# Reading a nanobody interface: a carbohydrate-binding domain as target

The target is a carbohydrate-binding domain-containing protein from a Clostridiales bacterium, possibly just one domain of it: MEYSSFVFSNSPKWACVPSAIIEHWHWEGDKPFRPFSFAQLCGVYGKGLFVRLWSFEENPRCVCTKRDDPVYQDSCLELFLQLVPGNTAYINIEMNCKGVYLSQFGKKRMNRVFLKDCCKLEPVVYAFELEEDGGTAWGIELFLSEDLVSEIYGMEYTLQPCTFKGNFYKCGDKTPRAHYGAYFPVGSAALGFHNPSKFGSISLK

The starting binder is a nanobody (VHH) of 114 residues: QVQLVESGGGLVQVGGSLRLSCVVSGSTFSDKTVGWYRQAPGKRREMVADIDATGIKVYAGSVKGRFTISRDNAKKTSYLQMNNVKPEDTGVYYCRLDDIEDYWGQGTQVTVSS

Structure prediction before any mutation:
């Protein structure tokens, strides 16, 4: 299983970007909740990575208000990216429906560094809503600049056609029906989303 | 040559309404996404709304419930209905036609007075 997308010349052409369906639900209780949730990822030469995630979750929980609050307790969309081949360290960005986010970097679930503590640049996070026949979705657009990725990894990073590892998630620990969805399966034996061995292949061409 | 011409900008009081129009010429229209962006002085140009060829609409969270995007394919025109405007809606509003190449209008100024 693989997610394949593109690097564009000027700006994201979202109509051309494949949608990942976040449909692998884990650790479910007696009354599962599986809101239709999606992600798109692409690159733009000279700029960086652009990501959209959205969910047709009605009445999303949104209590967190400050950067690095525990937004995974809210209705939350998440992006994990292991961008440098041969380096097991990965970026996690977790976002609620108002664009409040936490962002961290590290090799494991424990002892992760918040990006605000190691980087002068920050992710650009932008809340949106999507309307179509049959429903409205809340969503997040995220931009990770080449310069930010360079700061995170401590090396020059230039966006070009490539393959890397990562995943897309939907969760909500303190929502009325806690739920944990992934694009790439994490497996029921895992203790959470922080399982780099279960990251999937993401290709840009 | 593709041209996008915005109109309908101007001065509007807080809580008021304004309707922007974008007329596209020199290109097919019905098969493309058309959108509205805005830029306040000293700030980055940001997406306000777009509508794709199938009629799916995307809105910035800050304008949802207040702004409505629509299109008239026969007139090659997109509309942005701005209701209940706030001071933070002040800026230059640009039309964008999403094609292999990006096409932008020259922009129309919207100023929300308190």

Numbering runs sequentially along each chain, without an antibody scheme. All structures and binding effects here are computed rather than measured.

The site on the target has two main parts. One is a strand from Ala127 to Glu132, with Arg52 and Trp54 nearby. The binder's CDR2 and adjoining framework lie along this strand, making backbone hydrogen bonds from Lys57, Tyr59 and Gly61, while binder Lys64 forms a salt bridge with target Glu129. The other part is the target loop Ser11, Pro12 and Lys13, which leads into helical Trp14 and Ala15 and meets the binder's CDR3.

Every replacement is made in the binder, and each mutant is built from and compared with the best design so far.

## 1. Lys57→His

Binder Lys57, in CDR2, shares a backbone hydrogen bond with target Glu131. Lys57→His probably leaves the binder holding the target far less tightly, and no reliable bound pose emerges.

Histidine could make the same backbone bond, so that contact does not explain the result. Losing a positive charge beside an acidic strand may contribute. Lys57 stays.

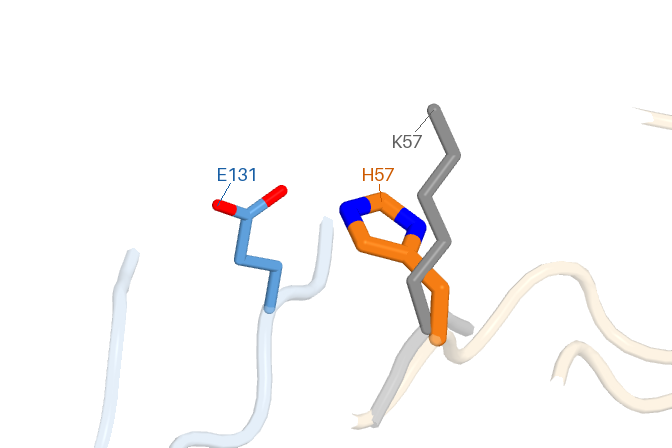
Lys57→His laid onto the earlier design's pose near target Glu131, with the old side chain gray, the new one orange and target residues blue. Throughout, dashed lines are the polar contacts of just the one model drawn; the text follows the consensus of the predictions, so the two can differ.

## 2. Tyr59→Arg

Binder Tyr59, also in CDR2, bonds backbone to backbone with target Glu129 and rests against Glu131. Tyr59→Arg yields a much tighter binder in the prediction.

Arginine keeps the backbone bond and forms salt bridges with Glu129 and Glu131. Alternate residues of a strand point the same way, so a long, positive side chain can plausibly serve both glutamates. This mutant becomes the best design so far.

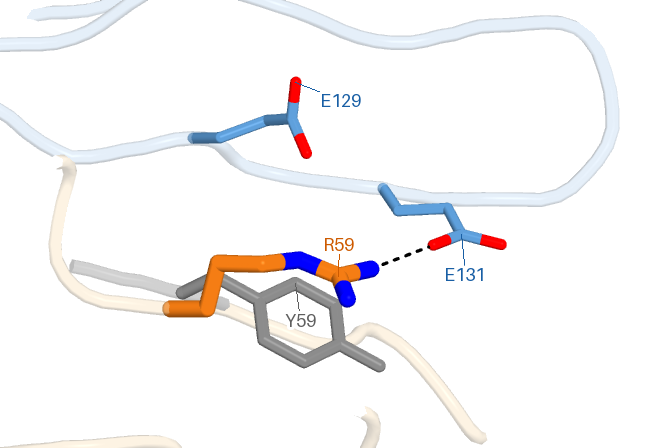
Tyr59→Arg with target Glu129 and Glu131.

## 3. Asp102→Tyr

In CDR3, binder Asp102 hydrogen-bonds to target Ser11 and forms a salt bridge with Lys13. Our model suggests that Asp102→Tyr severely hinders recognition of the target.

Tyrosine lies against Ser11 and Lys13 and bonds to the Pro12 backbone, and binder Ile100 gains a backbone bond to Lys13. However, binder Arg96 loses its bond to Ser11 and moves away from Lys13, and binder Asp98 loses its salt bridge. The bulky, neutral ring seems to disturb a polar network worth more than the new contacts. Asp102 stays.

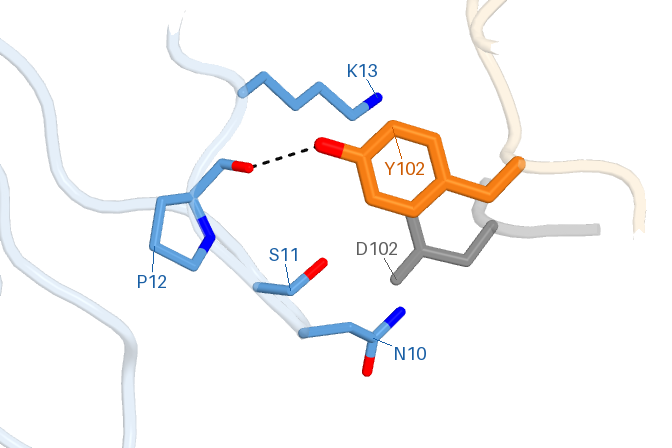
Asp102→Tyr with target Asn10, Ser11, Pro12 and Lys13.

## 4. Lys57→Pro + Asp102→Glu

Binder Lys57 now leans on target Glu131 as well as bonding to its backbone, while Asp102 engages target Ser11 and Lys13. With both replacements, the modelled complex seems far more loosely bound, and its geometry is uncertain.

Proline lacks a backbone NH and fits poorly into paired strands, making it a natural suspect, but the glutamate may share the blame. Neither is kept.

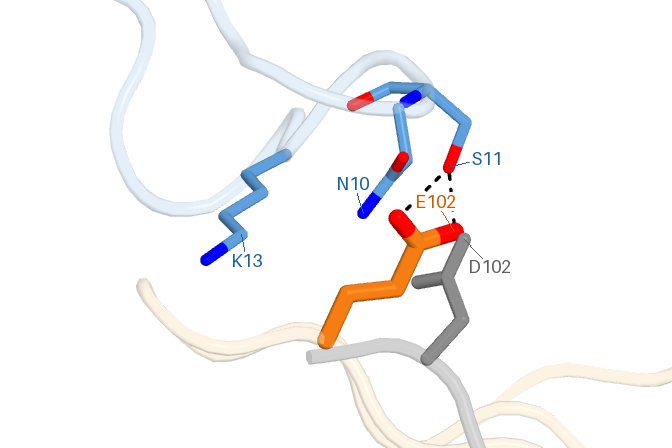
Asp102→Glu with target Asn10, Ser11 and Lys13.

## 5. Arg59→His

Binder Arg59 pairs its charge with target Glu129 and Glu131. For the Arg59→His mutant, predicted affinity falls sharply.

The backbone bond to Glu129 survives, but the salt bridges vanish and binder Lys57 no longer leans on Glu131. Histidine, shorter and mostly neutral, apparently cannot stand in for arginine, which remains.

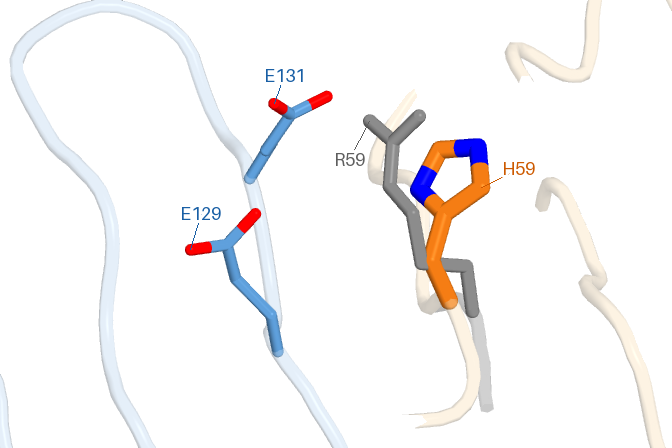
Arg59→His with target Glu129 and Glu131.

## 6. Ile56→Arg

Binder Ile56, in CDR2, sits against target Leu130 and Glu132. In silico, Ile56→Arg should raise affinity for the target.

Arginine still touches both residues and adds a salt bridge with Glu132. Its hydrocarbon stem probably takes over the isoleucine's packing while its tip supplies a complementary charge. This mutant is now the best design so far.

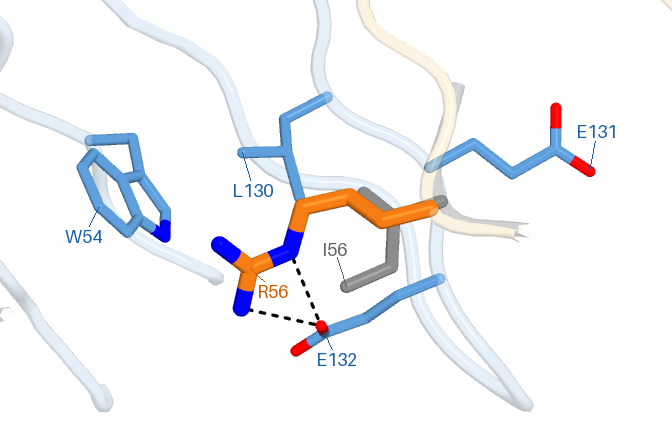
Ile56→Arg with target Trp54, Leu130, Glu131 and Glu132.

## 7. Lys57→Arg + Asp98→Arg

Binder Lys57 contacts target Glu131, and Asp98, in CDR3, forms a salt bridge with target Lys13. Together, these replacements probably leave the binder much more weakly attached.

Arg57 keeps the old contacts and gains a salt bridge with Glu131. Arg98 finds no lasting partner, binder Asp102 loses its salt bridge with Lys13, and binder Arg96 no longer lies near that lysine. Charge reversal beside Lys13 is the likelier cause, though this pair cannot establish it. Both are dropped.

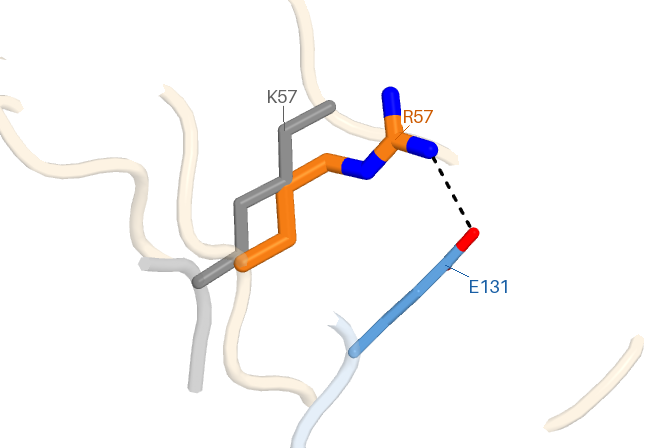
Lys57→Arg with target Glu131.

## 8. Thr33→Ser + Arg59→Tyr

Binder Thr33, in CDR1, only grazes target Ala15, while Arg59 bridges target Glu129 and Glu131. This pair yields a far looser binder in the model.

Ser33 makes no persistent contact. Tyr59 keeps the backbone bond and rests on Glu131 without salt bridges, and binder Lys57 loses its packing there. Undoing mutant 2 could account for the loss, although serine's share is unknown. Thr33 and Arg59 remain.

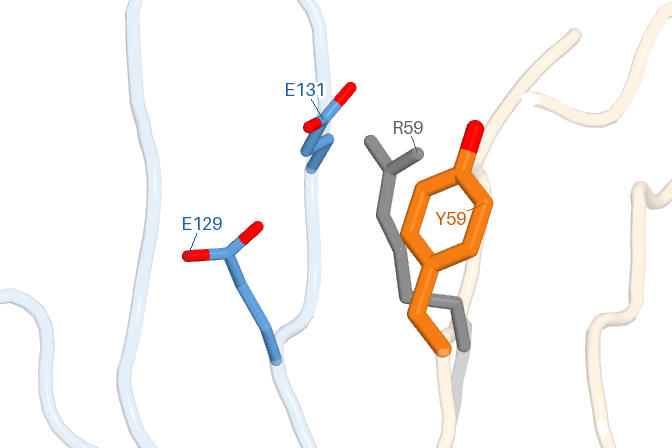
Arg59→Tyr with target Glu129 and Glu131.

## 9. Ile100→Val

Binder Ile100, in CDR3, makes only glancing contact with target Lys13. Our model suggests that Ile100→Val has little or no effect on recognition.

Valine brushes Lys13 in much the same way, so the missing carbon presumably does little at the interface. With no gain, Ile100 stays.

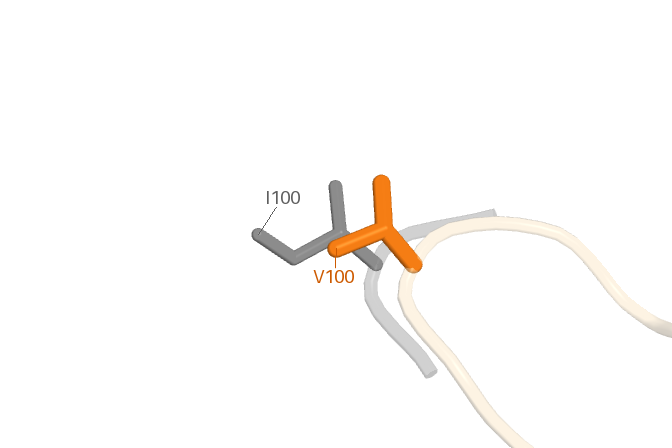
Ile100→Val, with no target residue close enough to be drawn.

## 10. Asp50→Trp + Ile100→Thr

Binder Asp50, in CDR2, lightly touches target Arg52, and Ile100 lightly touches target Lys13. With these replacements, the predicted complex seems much more loosely bound and settles into no convincing arrangement.

Tryptophan may crowd the interface, and it removes a negative charge near an arginine, but its effect cannot be separated from the threonine's. Neither carries forward.

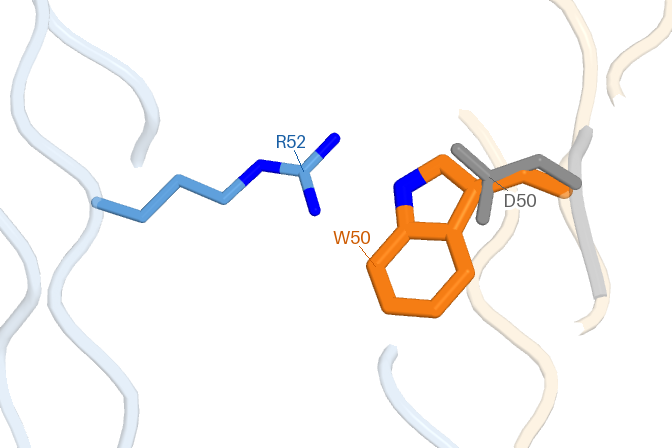
Asp50→Trp laid onto the earlier design's pose near target Arg52.

## 11. Val58→Asn

Binder Val58, in CDR2, nestles against target Phe128 and Leu130. For the Val58→Asn mutant, computed affinity falls steeply, and the binder cannot be placed with confidence.

These target residues form the hydrophobic face of the strand, opposite Glu129 and Glu131. A polar amide probably suits that face poorly, and asparagine also favors strand geometry less than valine does. Val58 stays.

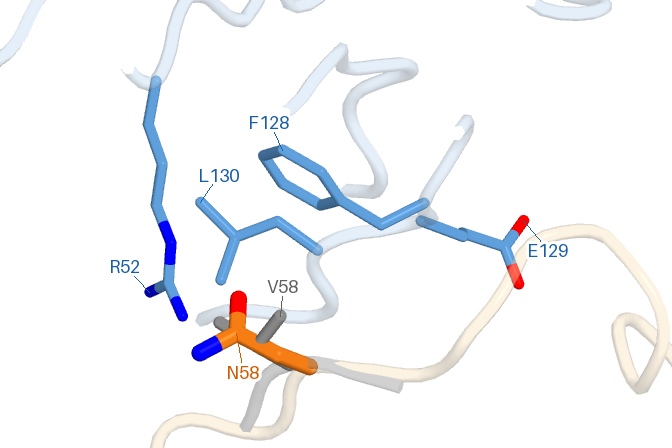
Val58→Asn with target Arg52, Phe128, Glu129 and Leu130.

## 12. Thr33→Ile

Binder Thr33 just reaches target Ala15. In silico, Thr33→Ile should lower affinity for the target.

Isoleucine packs more fully against Ala15, so the contacts do not explain the decline. Extra contact alone is no guarantee of improvement, and Thr33 is retained.

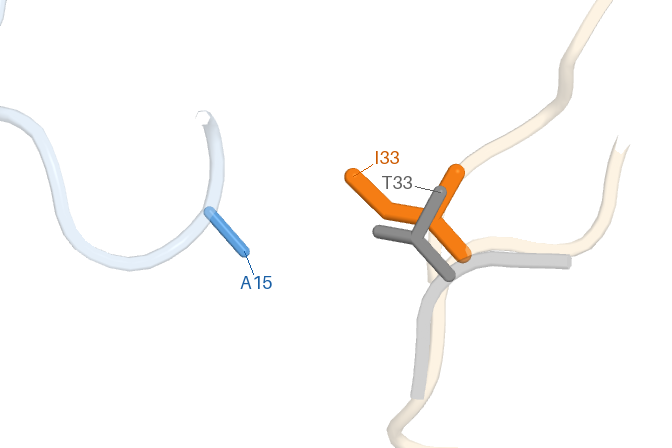
Thr33→Ile with target Ala15.

## 13. Arg59→Asn

Binder Arg59 makes salt bridges with target Glu129 and Glu131. Arg59→Asn probably leaves the binder holding the target less tightly.

Asparagine keeps the backbone bond and hydrogen-bonds to Glu131, while binder Lys57 loses its packing on that residue. The neutral bond may partly replace the charge pairing, which would fit a milder loss than with histidine. Arg59 stays.

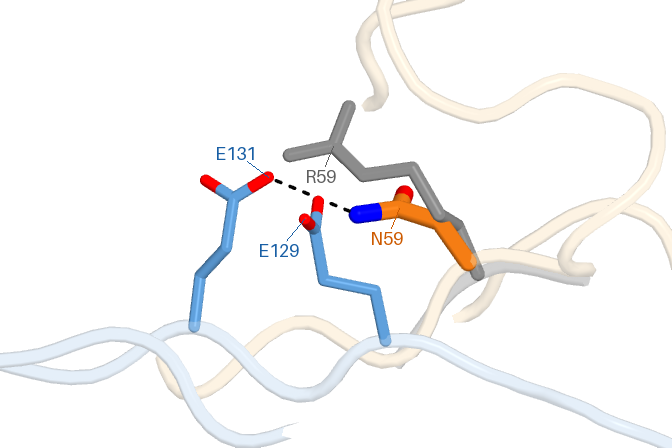
Arg59→Asn with target Glu129 and Glu131.

## 14. Arg56→His + Asp98→Gln

Binder Arg56 lies on target Leu130 and pairs with Glu132, while Asp98 pairs with target Lys13. These replacements yield a much looser predicted binder, with no dependable pose.

Each removes a complementary charge from a different part of the site, so either or both could be responsible. Both are discarded.

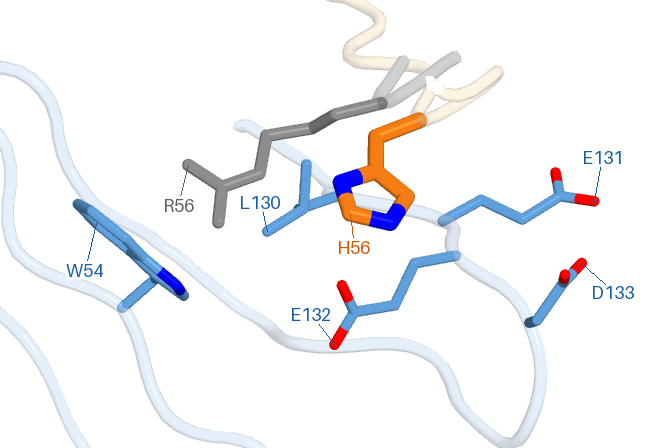
Arg56→His with target Trp54, Leu130, Glu131, Glu132 and Asp133.

## 15. Arg59→Leu + Asp102→Glu

Binder Arg59 engages target Glu129 and Glu131, and Asp102 engages target Ser11 and Lys13. Our model suggests that this pair hinders recognition.

Leu59 keeps the backbone bond and touches Glu131, which binder Lys57 no longer packs against. Glu102 still bonds to Ser11 but forms no salt bridge with Lys13, so keeping a charge need not keep its pairing. Lost salt bridges at either position could explain the decline, and neither replacement is kept.

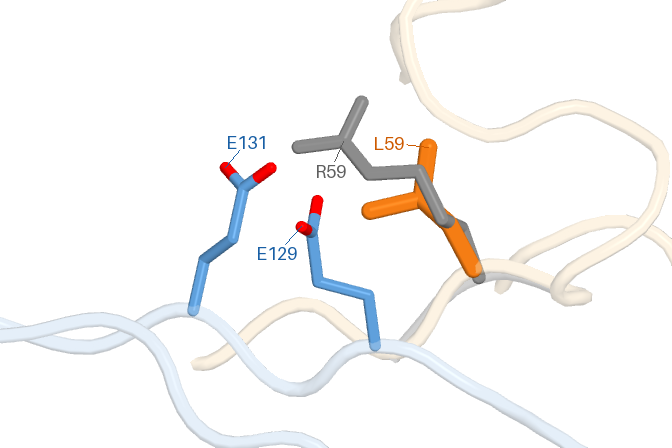
Arg59→Leu with target Glu129 and Glu131.

## 16. Arg96→Gly + Asp102→Ser

Binder Arg96 and Asp102, both in CDR3, hydrogen-bond to target Ser11. Asp102 also pairs with target Lys13, whereas Arg96 brings a like charge near it. With both replaced, the computed complex seems far more loosely bound.

Neither new residue holds on to the target. Any relief from repulsion appears outweighed by lost polar contacts, and glycine may also loosen the loop. Arg96 and Asp102 remain.

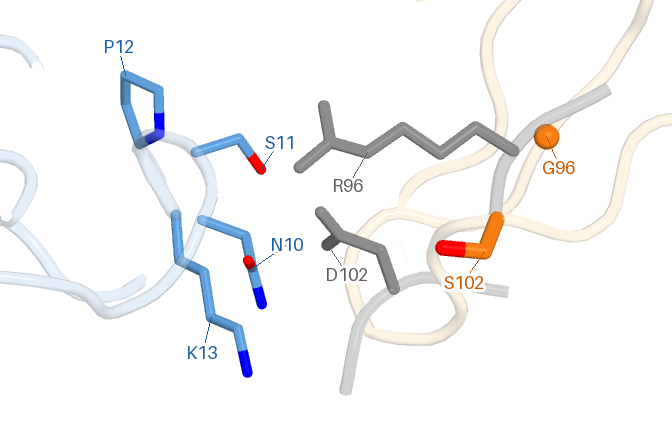
Arg96→Gly + Asp102→Ser with target Asn10, Ser11, Pro12 and Lys13.

## 17. Asp52→Tyr + Asp98→Glu

Binder Asp52, in CDR2, has no stable contact with the target, while Asp98 forms a salt bridge with target Lys13. For this mutant, predicted affinity rises.

Tyr52 reaches target Ala15, and Glu98 lies against Lys13 without the salt bridge. Binder Arg56 stops packing on target Glu132 but keeps its charge pairing. The ring may fill unused space while glutamate preserves a negative charge near the lysine, though neither can be credited alone. Both enter the best design so far.

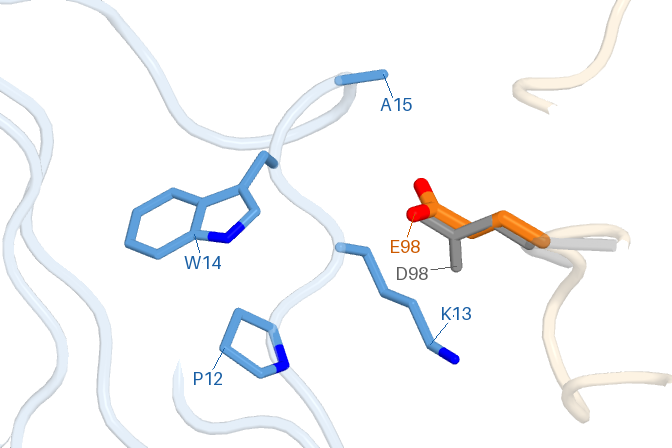
Asp98→Glu with target Pro12, Lys13, Trp14 and Ala15.

## 18. Tyr52→Leu + Glu98→Arg

Binder Tyr52 rests on target Ala15, and Glu98 on target Lys13. In silico, this pair should greatly lower affinity, and it gives no trustworthy pose.

Leucine may fall short of Ala15, and arginine again puts a positive charge near Lys13, as in mutant 7. Their effects cannot be separated, and neither is kept.

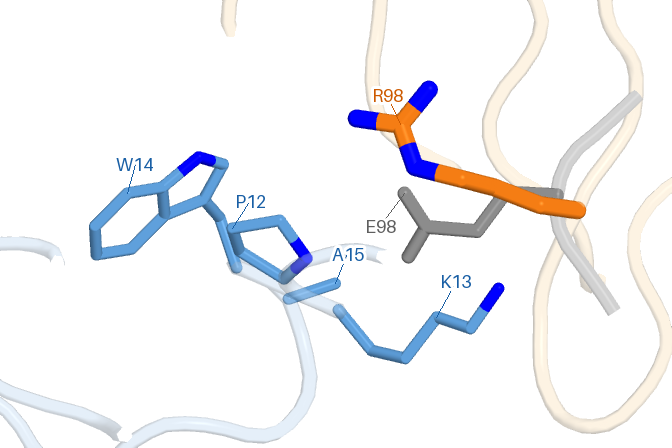
Glu98→Arg laid onto the earlier design's pose near target Pro12, Lys13, Trp14 and Ala15.

## What this target wants from a binder

The best design overall is mutant 17, carrying Asp52→Tyr + Ile56→Arg + Tyr59→Arg + Asp98→Glu. It is predicted to bind far better than the start, with a confidently modelled interface.

Its sequence is: QVQLVESGGGLVQVGGSLRLSCVVSGSTFSDKTVGWYRQAPGKRREMVADIYATGRKVRAGSVKGRFTISRDNAKKTSYLQMNNVKPEDTGVYYCRLEDIEDYWGQGTQVTVSS

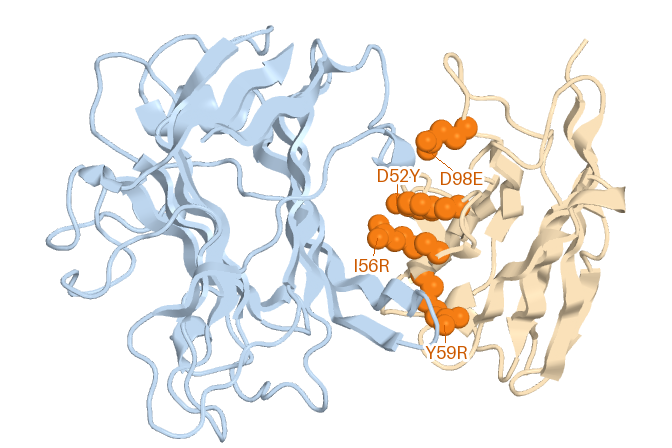
The final complex, with the target pale blue, the binder pale orange and side chains that differ from the start as orange spheres.

Along the target strand, the predictions favor backbone pairing through binder positions 57, 59 and 61, with side chains matched to each face. The target's glutamates call for long, positive residues: Arg59 for Glu129 and Glu131, and Arg56 for Glu132, alongside the original Lys57 and Lys64. Target Phe128 and Leu130 suit the hydrophobic Val58.

At the target loop, the favored charge reverses. Binder Asp102 engages Ser11 and Lys13, supported by an acidic residue at 98 and a backbone bond from Asp99. Tyr52 against target Ala15 is favored together with Glu98, while position 100 accepts isoleucine or valine.

The predictions argue against neutral residues at binder position 59, histidine at 57, asparagine at 58, tyrosine at 102 and isoleucine at 33. Arginine at 98, proline at 57, tryptophan at 50 and glycine at 96 also look unfavorable, although each appears only alongside another replacement.